# Fitting a helical minibinder to translation initiation factor 5A

How does a binder cover exposed hydrophobic side chains while accommodating the charges beside them? On archaeal translation initiation factor 5A, this site presents leucine, methionine and tyrosine on β-strands, with acidic residues nearby. A 75-residue minibinder meets it with two helices.

Target sequence: MGEMKEVSDLKEKQIILVEGEPCKIIKISSSMPGKHGHAKYSIETVGVFDGQKRNLSEPSDTKVEIPDVERGKAQVLSLSGESAQLMSMSDYETFEVKIPGELQGKLEEGEEVDYIQAEGRRKIERKSQK

Starting binder: MSRRLRQALRDLEATIERIIARARAAGGVSPQARRQLESHHGLLEYMSNDPNVPPASIRIVHRLMRMIEDFLRDN

Backbone model:
């Protein structure tokens, strides 16, 4: 289990668990409900792996779980349809991932990519900088 | 660790062989295929300098590097 944070401490681009799914915050807004209540936060998120929107509306002191997120570098070993086989440059594990839509047709075998890992799942984030 | 690394090297060998086979079928080595092979060679070199890679695996790493070197020299 990862760290817990109050929704009032969250920022855009942070990754939180929403119903067990790692989701990236794309928008946060708040309102003041009056002097006797906590501010209420509206949090829009997109699933890191499934791309699904998930929205929360919670009091400021509501806690959400922050998953363990790891990032690494990998080399593209092969491309097959919409999938890529990668090799981690840290432990040499090979694994298969679906290529994100924005990278479809833009990857080459032998290319280095940055990937994200959370909750036992992996996704290519971008081509690596030299 | 040994099993995982050995499988990783088999996967890398398969990828190298596919690139070489495609280059031969096309009648030459495209600039793209050359870049891909050079990138794989760089990865193998990275592995060869990793102290956690056992000697038996280092022999495989060097064999794959020579495969790439020999192919690029001749094409």
């Amino acid at each position: 289990m990862g760290e817990m944070k109050e929704v009032s401490d969250l920022k855009e681009k942070q990754i939180i668990l929403v119903e067990g799914e790692p989701c990236k915050i794309i928008k946060i807004s708040s309102s003041m409900p009056g002097k006797h209540g906590h501010a209420k936060y509206s949090i829009e998120t997109v699933g890191v792996f499934d791309g699904q929107k998930r929205n929360l509306s919670e009091p400021s002191d509501t806690k959400v779980e922050i998953p363990d997120v790891e990032r690494g570098k990998a080399q593209v070993l092969s491309l097959s349809g919409e999938s890529a086989q990668l090799m981690s440059m840290s432990d040499y594990e090979t694994f298969e991932v679906k290529i994100p839509g924005e990278l479809q047709g833009k990857l080459e075998e032998g290319e280095e990519v940055d990937y994200i890992q959370a909750e036992g799942r992996r996704k290519i984030e971008r081509k690596s900088q030299k | 660790m040994s099993r995982r690394l050995r499988q990783a090297l088999r996967d890398l060998e398969a990828t190298i062989e596919r690139i070489i086979a495609r280059a031969r079928a096309a009648g030459g080595v495209s600039p793209q295929a050359r870049r891909q092979l050079e990138s794989h060679h760089g990865l193998l070199e990275y592995m060869s300098n990793d102290p956690n890679v056992p000697p038996a695996s280092i022999r495989i790493v060097h064999r794959l590097m020579r495969m790439i070197e020999d192919f690029l020299r001749d094409n």

All structures and binding effects here come from computation, and experiments might tell a different story. Each trial edits the parent sequence, meaning the best design so far.

## Trial 1: R18->D

What does reversing a charge on helix 1 do?

Prediction: R18->D leaves binding about the same. Arginine only grazes target L77 and S78, and aspartate finds no steady partner. Binder T15 and H40 lose contact with target L77, while binder Y46 gains target M89.

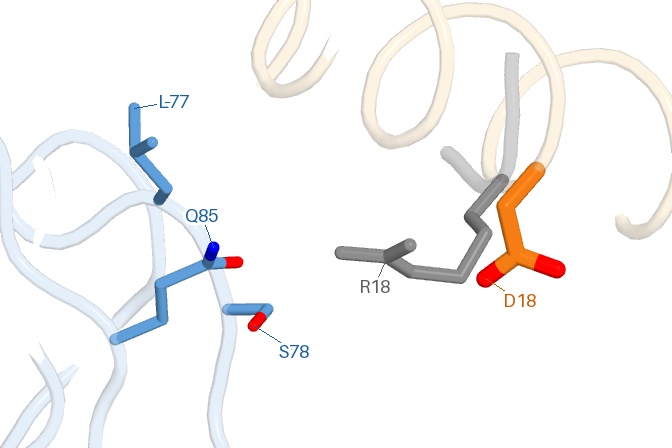
R18->D near target L77, S78 and Q85, with the old side chain gray, the new one orange and target residues blue. These views use one predicted model apiece and draw its polar contacts as dashes; some don't hold up in repeat predictions, and the text doesn't count them.

## Trial 2: R18->T

What about a small, uncharged side chain there?

Prediction: R18->T is neutral. Threonine also gives up the light contact with target L77 and S78, suggesting that this position contributes little.

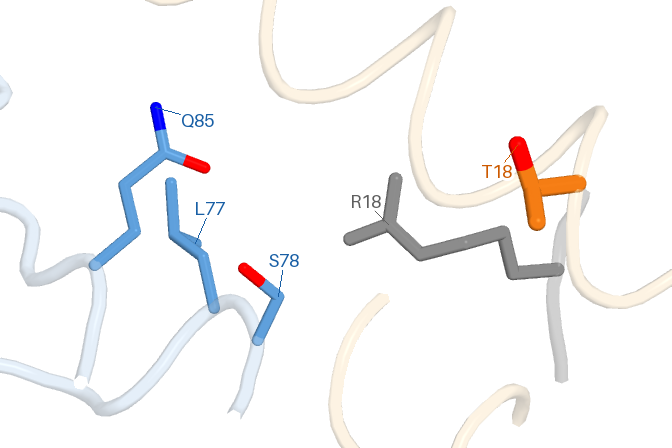
R18->T beside target L77, S78 and Q85.

## Trial 3: R35->M

Does removing a charge from helix 2 matter?

Prediction: R35->M makes no appreciable difference. A salt bridge to target E108 becomes a glancing touch, so that ion pair appears dispensable.

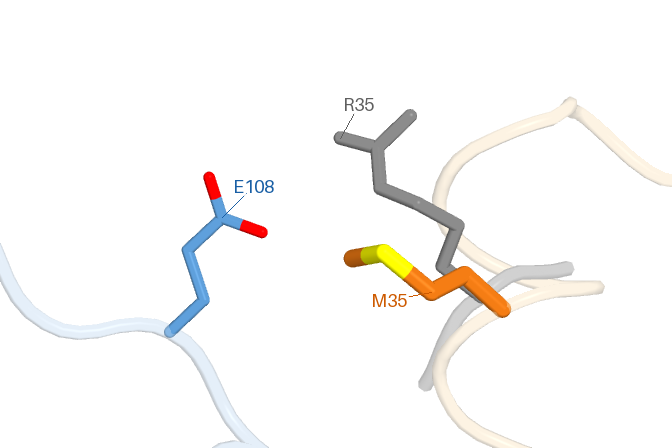
R35->M with target E108.

## Trial 4: R4->K

Can lysine stand in for arginine early in helix 1?

Prediction: R4->K brings neither gain nor loss. The salt bridge moves from target D91 to E93, and packing against E93 persists. Binder R22 loses its bridge to target E109, and binder H40 its contact with target L77.

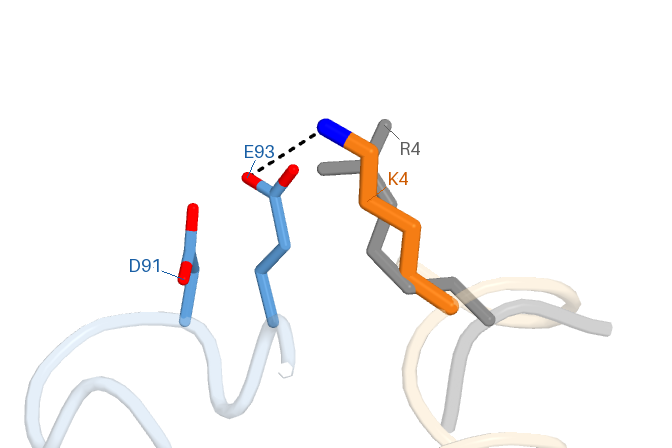
R4->K near target D91 and E93.

## Trial 5: A8->L

How does helix 1 take a larger hydrophobic residue?

Prediction: A8->L is expected to hurt. Alanine rests against target Y92, whereas the leucine variant cannot be placed reliably on the target. Crowding is plausible, but there are no dependable new contacts to confirm it.

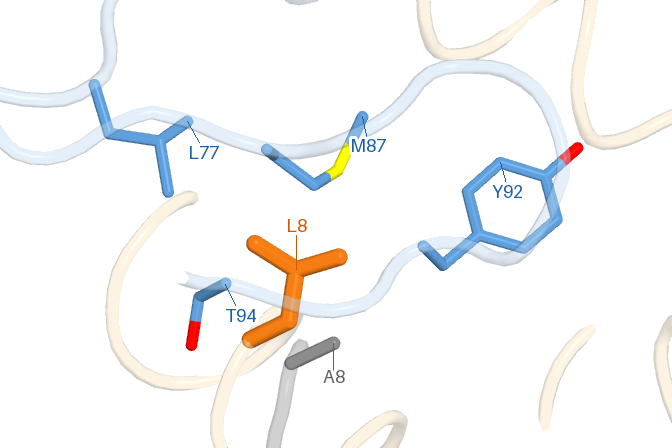
A8->L with target L77, M87, Y92 and T94.

## Trial 6: T15->E

What happens with a longer, acidic side chain midway along helix 1?

Prediction: T15->E comes out level with the parent sequence. Threonine lies against target L77 and hydrogen-bonds to its backbone, while glutamate meets target S78 instead. Binder Y46 picks up target M89, and binder R22 loses its bridge to target E109.

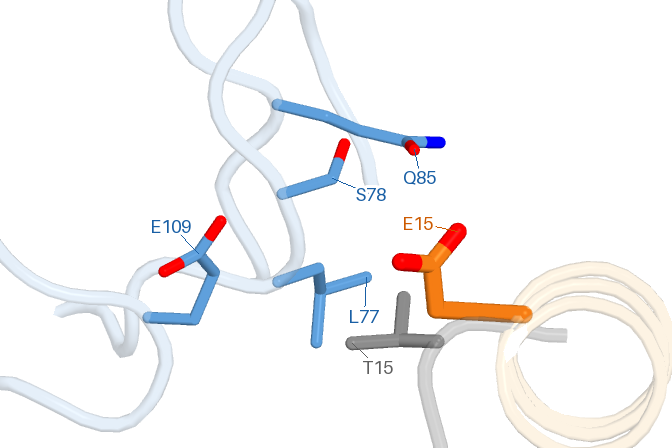
T15->E among target L77, S78, Q85 and E109.

## Trial 7: T15->A

And if that threonine becomes alanine?

Prediction: T15->A gives a large predicted gain and enters the parent sequence. Alanine keeps the packing on target L77 without the hydrogen bond, and binder Q32 gains a hydrogen bond to target E108. A methyl group may let the helix sit closer while avoiding the cost of stripping water from a hydroxyl.

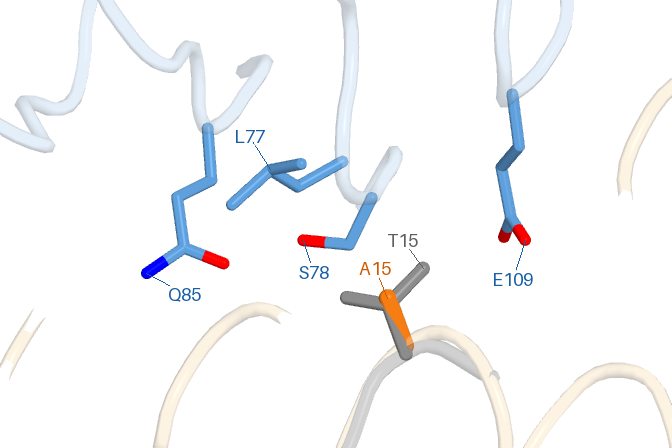
T15->A among target L77, S78, Q85 and E109.

## Trial 8: H40->R

What comes of offering more hydrogen-bond donors on helix 2?

Prediction: H40->R is a predicted loss. Like histidine, arginine hydrogen-bonds to target Q75 and touches L77, and it adds bonds to the backbone of target V76 and L77. However, binder D11 loses target Q85, and binder L43 loses target M87. Accommodating the longer chain may cost more than its new bonds return.

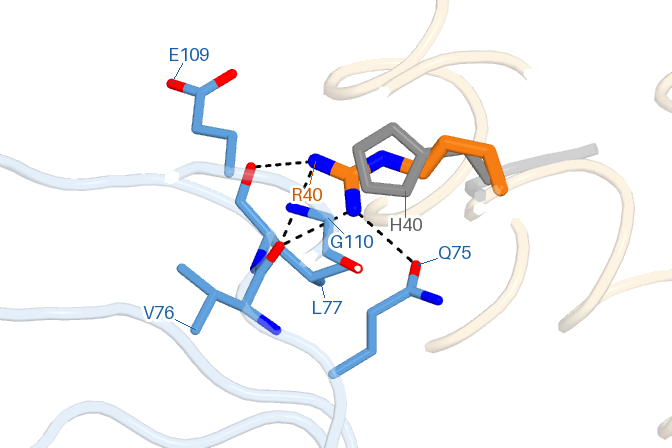
H40->R with target Q75, V76, L77, E109 and G110.

## Trial 9: R4->K

How does this lysine fare with A15 in the binder?

Prediction: R4->K is expected neither to help nor to hurt. Contact with target E93 becomes faint, and binder Q32 loses its bond to target E108. Neither seems essential.

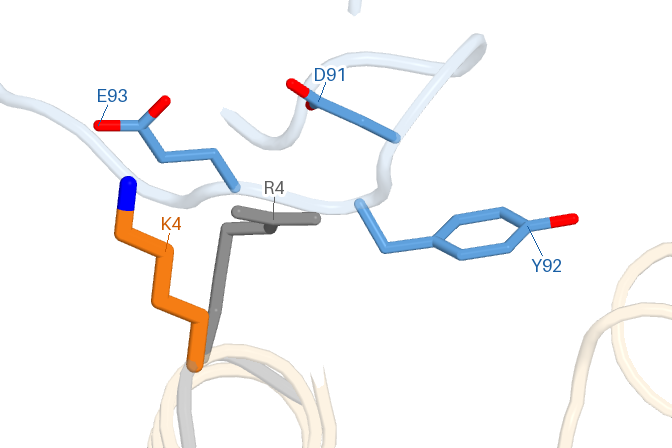
R4->K near target D91, Y92 and E93.

## Trial 10: S39->D

What does an added negative charge do on helix 2?

Prediction: Binding holds steady with S39->D. Both side chains lie against target G110. Binder Y46 gains target M89, while the bond from binder Q32 to target E108 disappears.

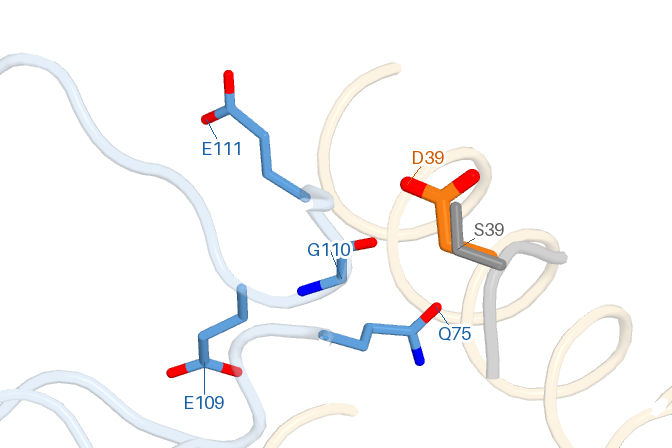
S39->D beside target Q75, E109, G110 and E111.

## Trial 11: S39->N

And the corresponding amide?

Prediction: S39->N ties with the parent sequence. Still against target G110, the residue adds backbone-mediated hydrogen bonds with target Q75 and G110. Binder D11 and Q32 lose theirs to target Q85 and E108, perhaps cancelling any benefit.

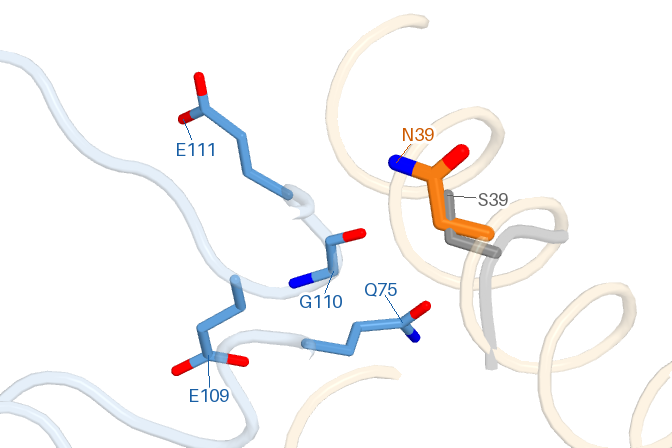
S39->N beside target Q75, E109, G110 and E111.

## Trial 12: M47->W

What if a flexible side chain on helix 2 becomes a broad aromatic one?

Prediction: M47->W is expected to hurt badly. Methionine fits against target Y92, but tryptophan yields no trustworthy bound arrangement. The rigid indole may not fit, though contacts cannot establish the cause.

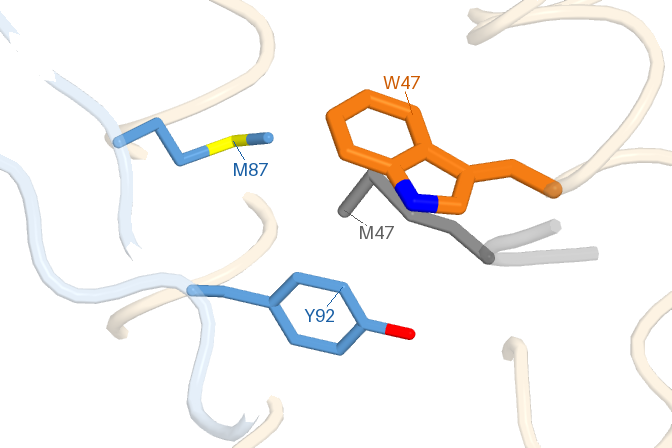
M47->W with target M87 and Y92.

## Trial 13: L12->W

How does tryptophan fare on helix 1?

Prediction: A large predicted loss follows L12->W. Leucine contacts target M87, and tryptophan reaches both M87 and L77. Binder H40 gains target G110, while binder Q32 loses target E108. The contacts alone do not explain the drop, but extra bulk may disturb how the helices sit.

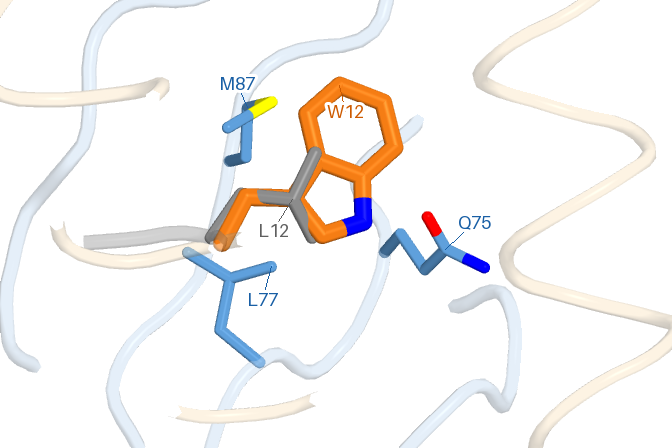
L12->W near target Q75, L77 and M87.

## Trial 14: A15->Y

What does an aromatic ring do at binder position 15?

Prediction: A15->Y carries a heavy predicted loss. Tyrosine extends the packing from target L77 to S78, and binder Y46 gains target M89. Yet binder D11 loses its hold on target Q85 and its packing on T94, suggesting that the ring props helix 1 away.

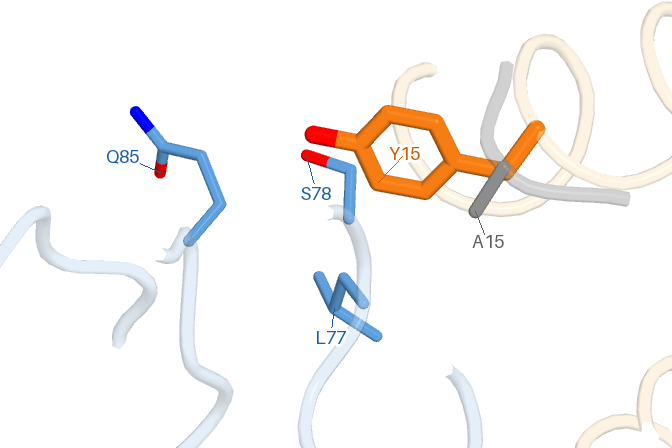
A15->Y beside target L77, S78 and Q85.

## Trial 15: R35->K

Does the type of positive side chain matter here on helix 2?

Prediction: R35->K changes little. Lysine fails to keep arginine's salt bridge to target E108, and binder Q32 loses that partner too. Competition from water may make these interactions worth little.

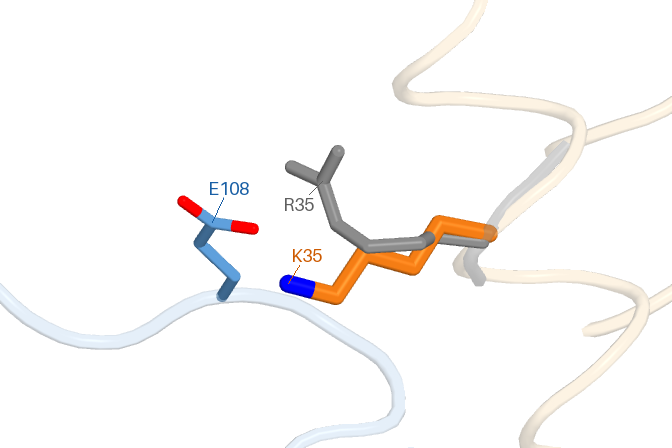
R35->K with target E108.

## Trial 16: L12->I

What if binder position 12 keeps its size but changes its branching?

Prediction: L12->I is an even trade. Packing on target M87 survives. Binder R4 gains target D91 and Y92, and binder A8 gains target M87, while binder D11 loses packing on target Q85. Size seems to matter more than branching.

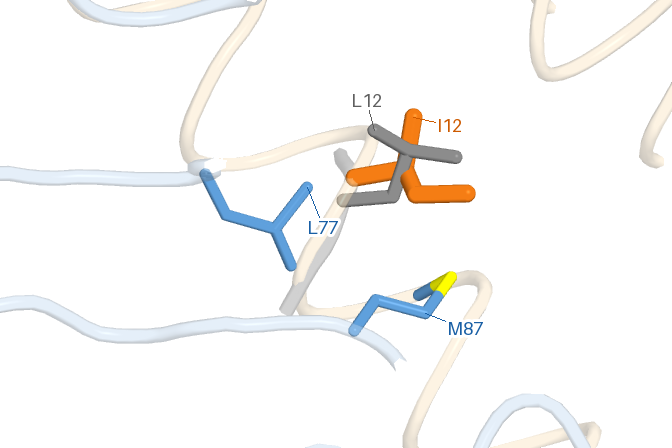
L12->I near target L77 and M87.

## Trial 17: A8->G

What follows from removing a methyl group from helix 1?

Prediction: A8->G is expected to help, and it joins the parent sequence. Both residues only skim target M87, Y92 and T94, while binder D11 and Q32 lose hydrogen bonds to target Q85 and E108. The contacts leave the gain unexplained. Glycine usually costs helix stability, but a tight space would fit both this result and the loss with leucine.

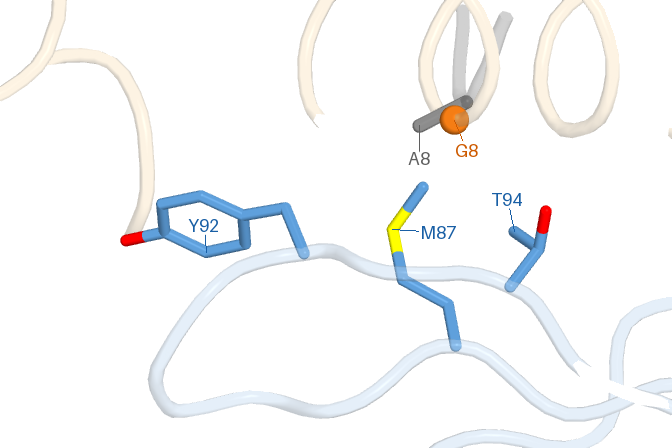
A8->G with target M87, Y92 and T94.

## What does this target want from a binder?

The best design carries A8->G/T15->A, a large predicted gain over the start, and its interface is modelled with confidence.

Best sequence: MSRRLRQGLRDLEAAIERIIARARAAGGVSPQARRQLESHHGLLEYMSNDPNVPPASIRIVHRLMRMIEDFLRDN

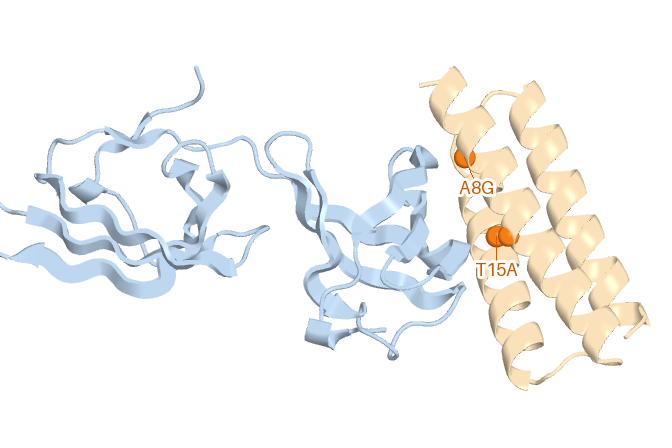
The whole complex, with the target pale blue, the binder pale orange and the A8->G/T15->A positions as orange spheres.

The predictions favor a low profile on binder helix 1: glycine at 8, alanine at 15 against target L77, and leucine or isoleucine at 12 against target M87. On helix 2, they favor histidine over arginine at 40, beside target Q75 and L77, and methionine over tryptophan at 47, against target Y92.

Binder L5, Y46, D50 and V53 also surround target Y92, binder L43 covers target Q75, M87 and M89, and binder D11 hydrogen-bonds to target T94, although no trial edits these positions. Binder positions 4, 18, 35 and 39 tolerate the substitutions tried.

The predictions argue against large side chains at binder positions 8, 12 and 15, against tryptophan at 47, and against adding hydrogen bonds at the expense of the surrounding fit.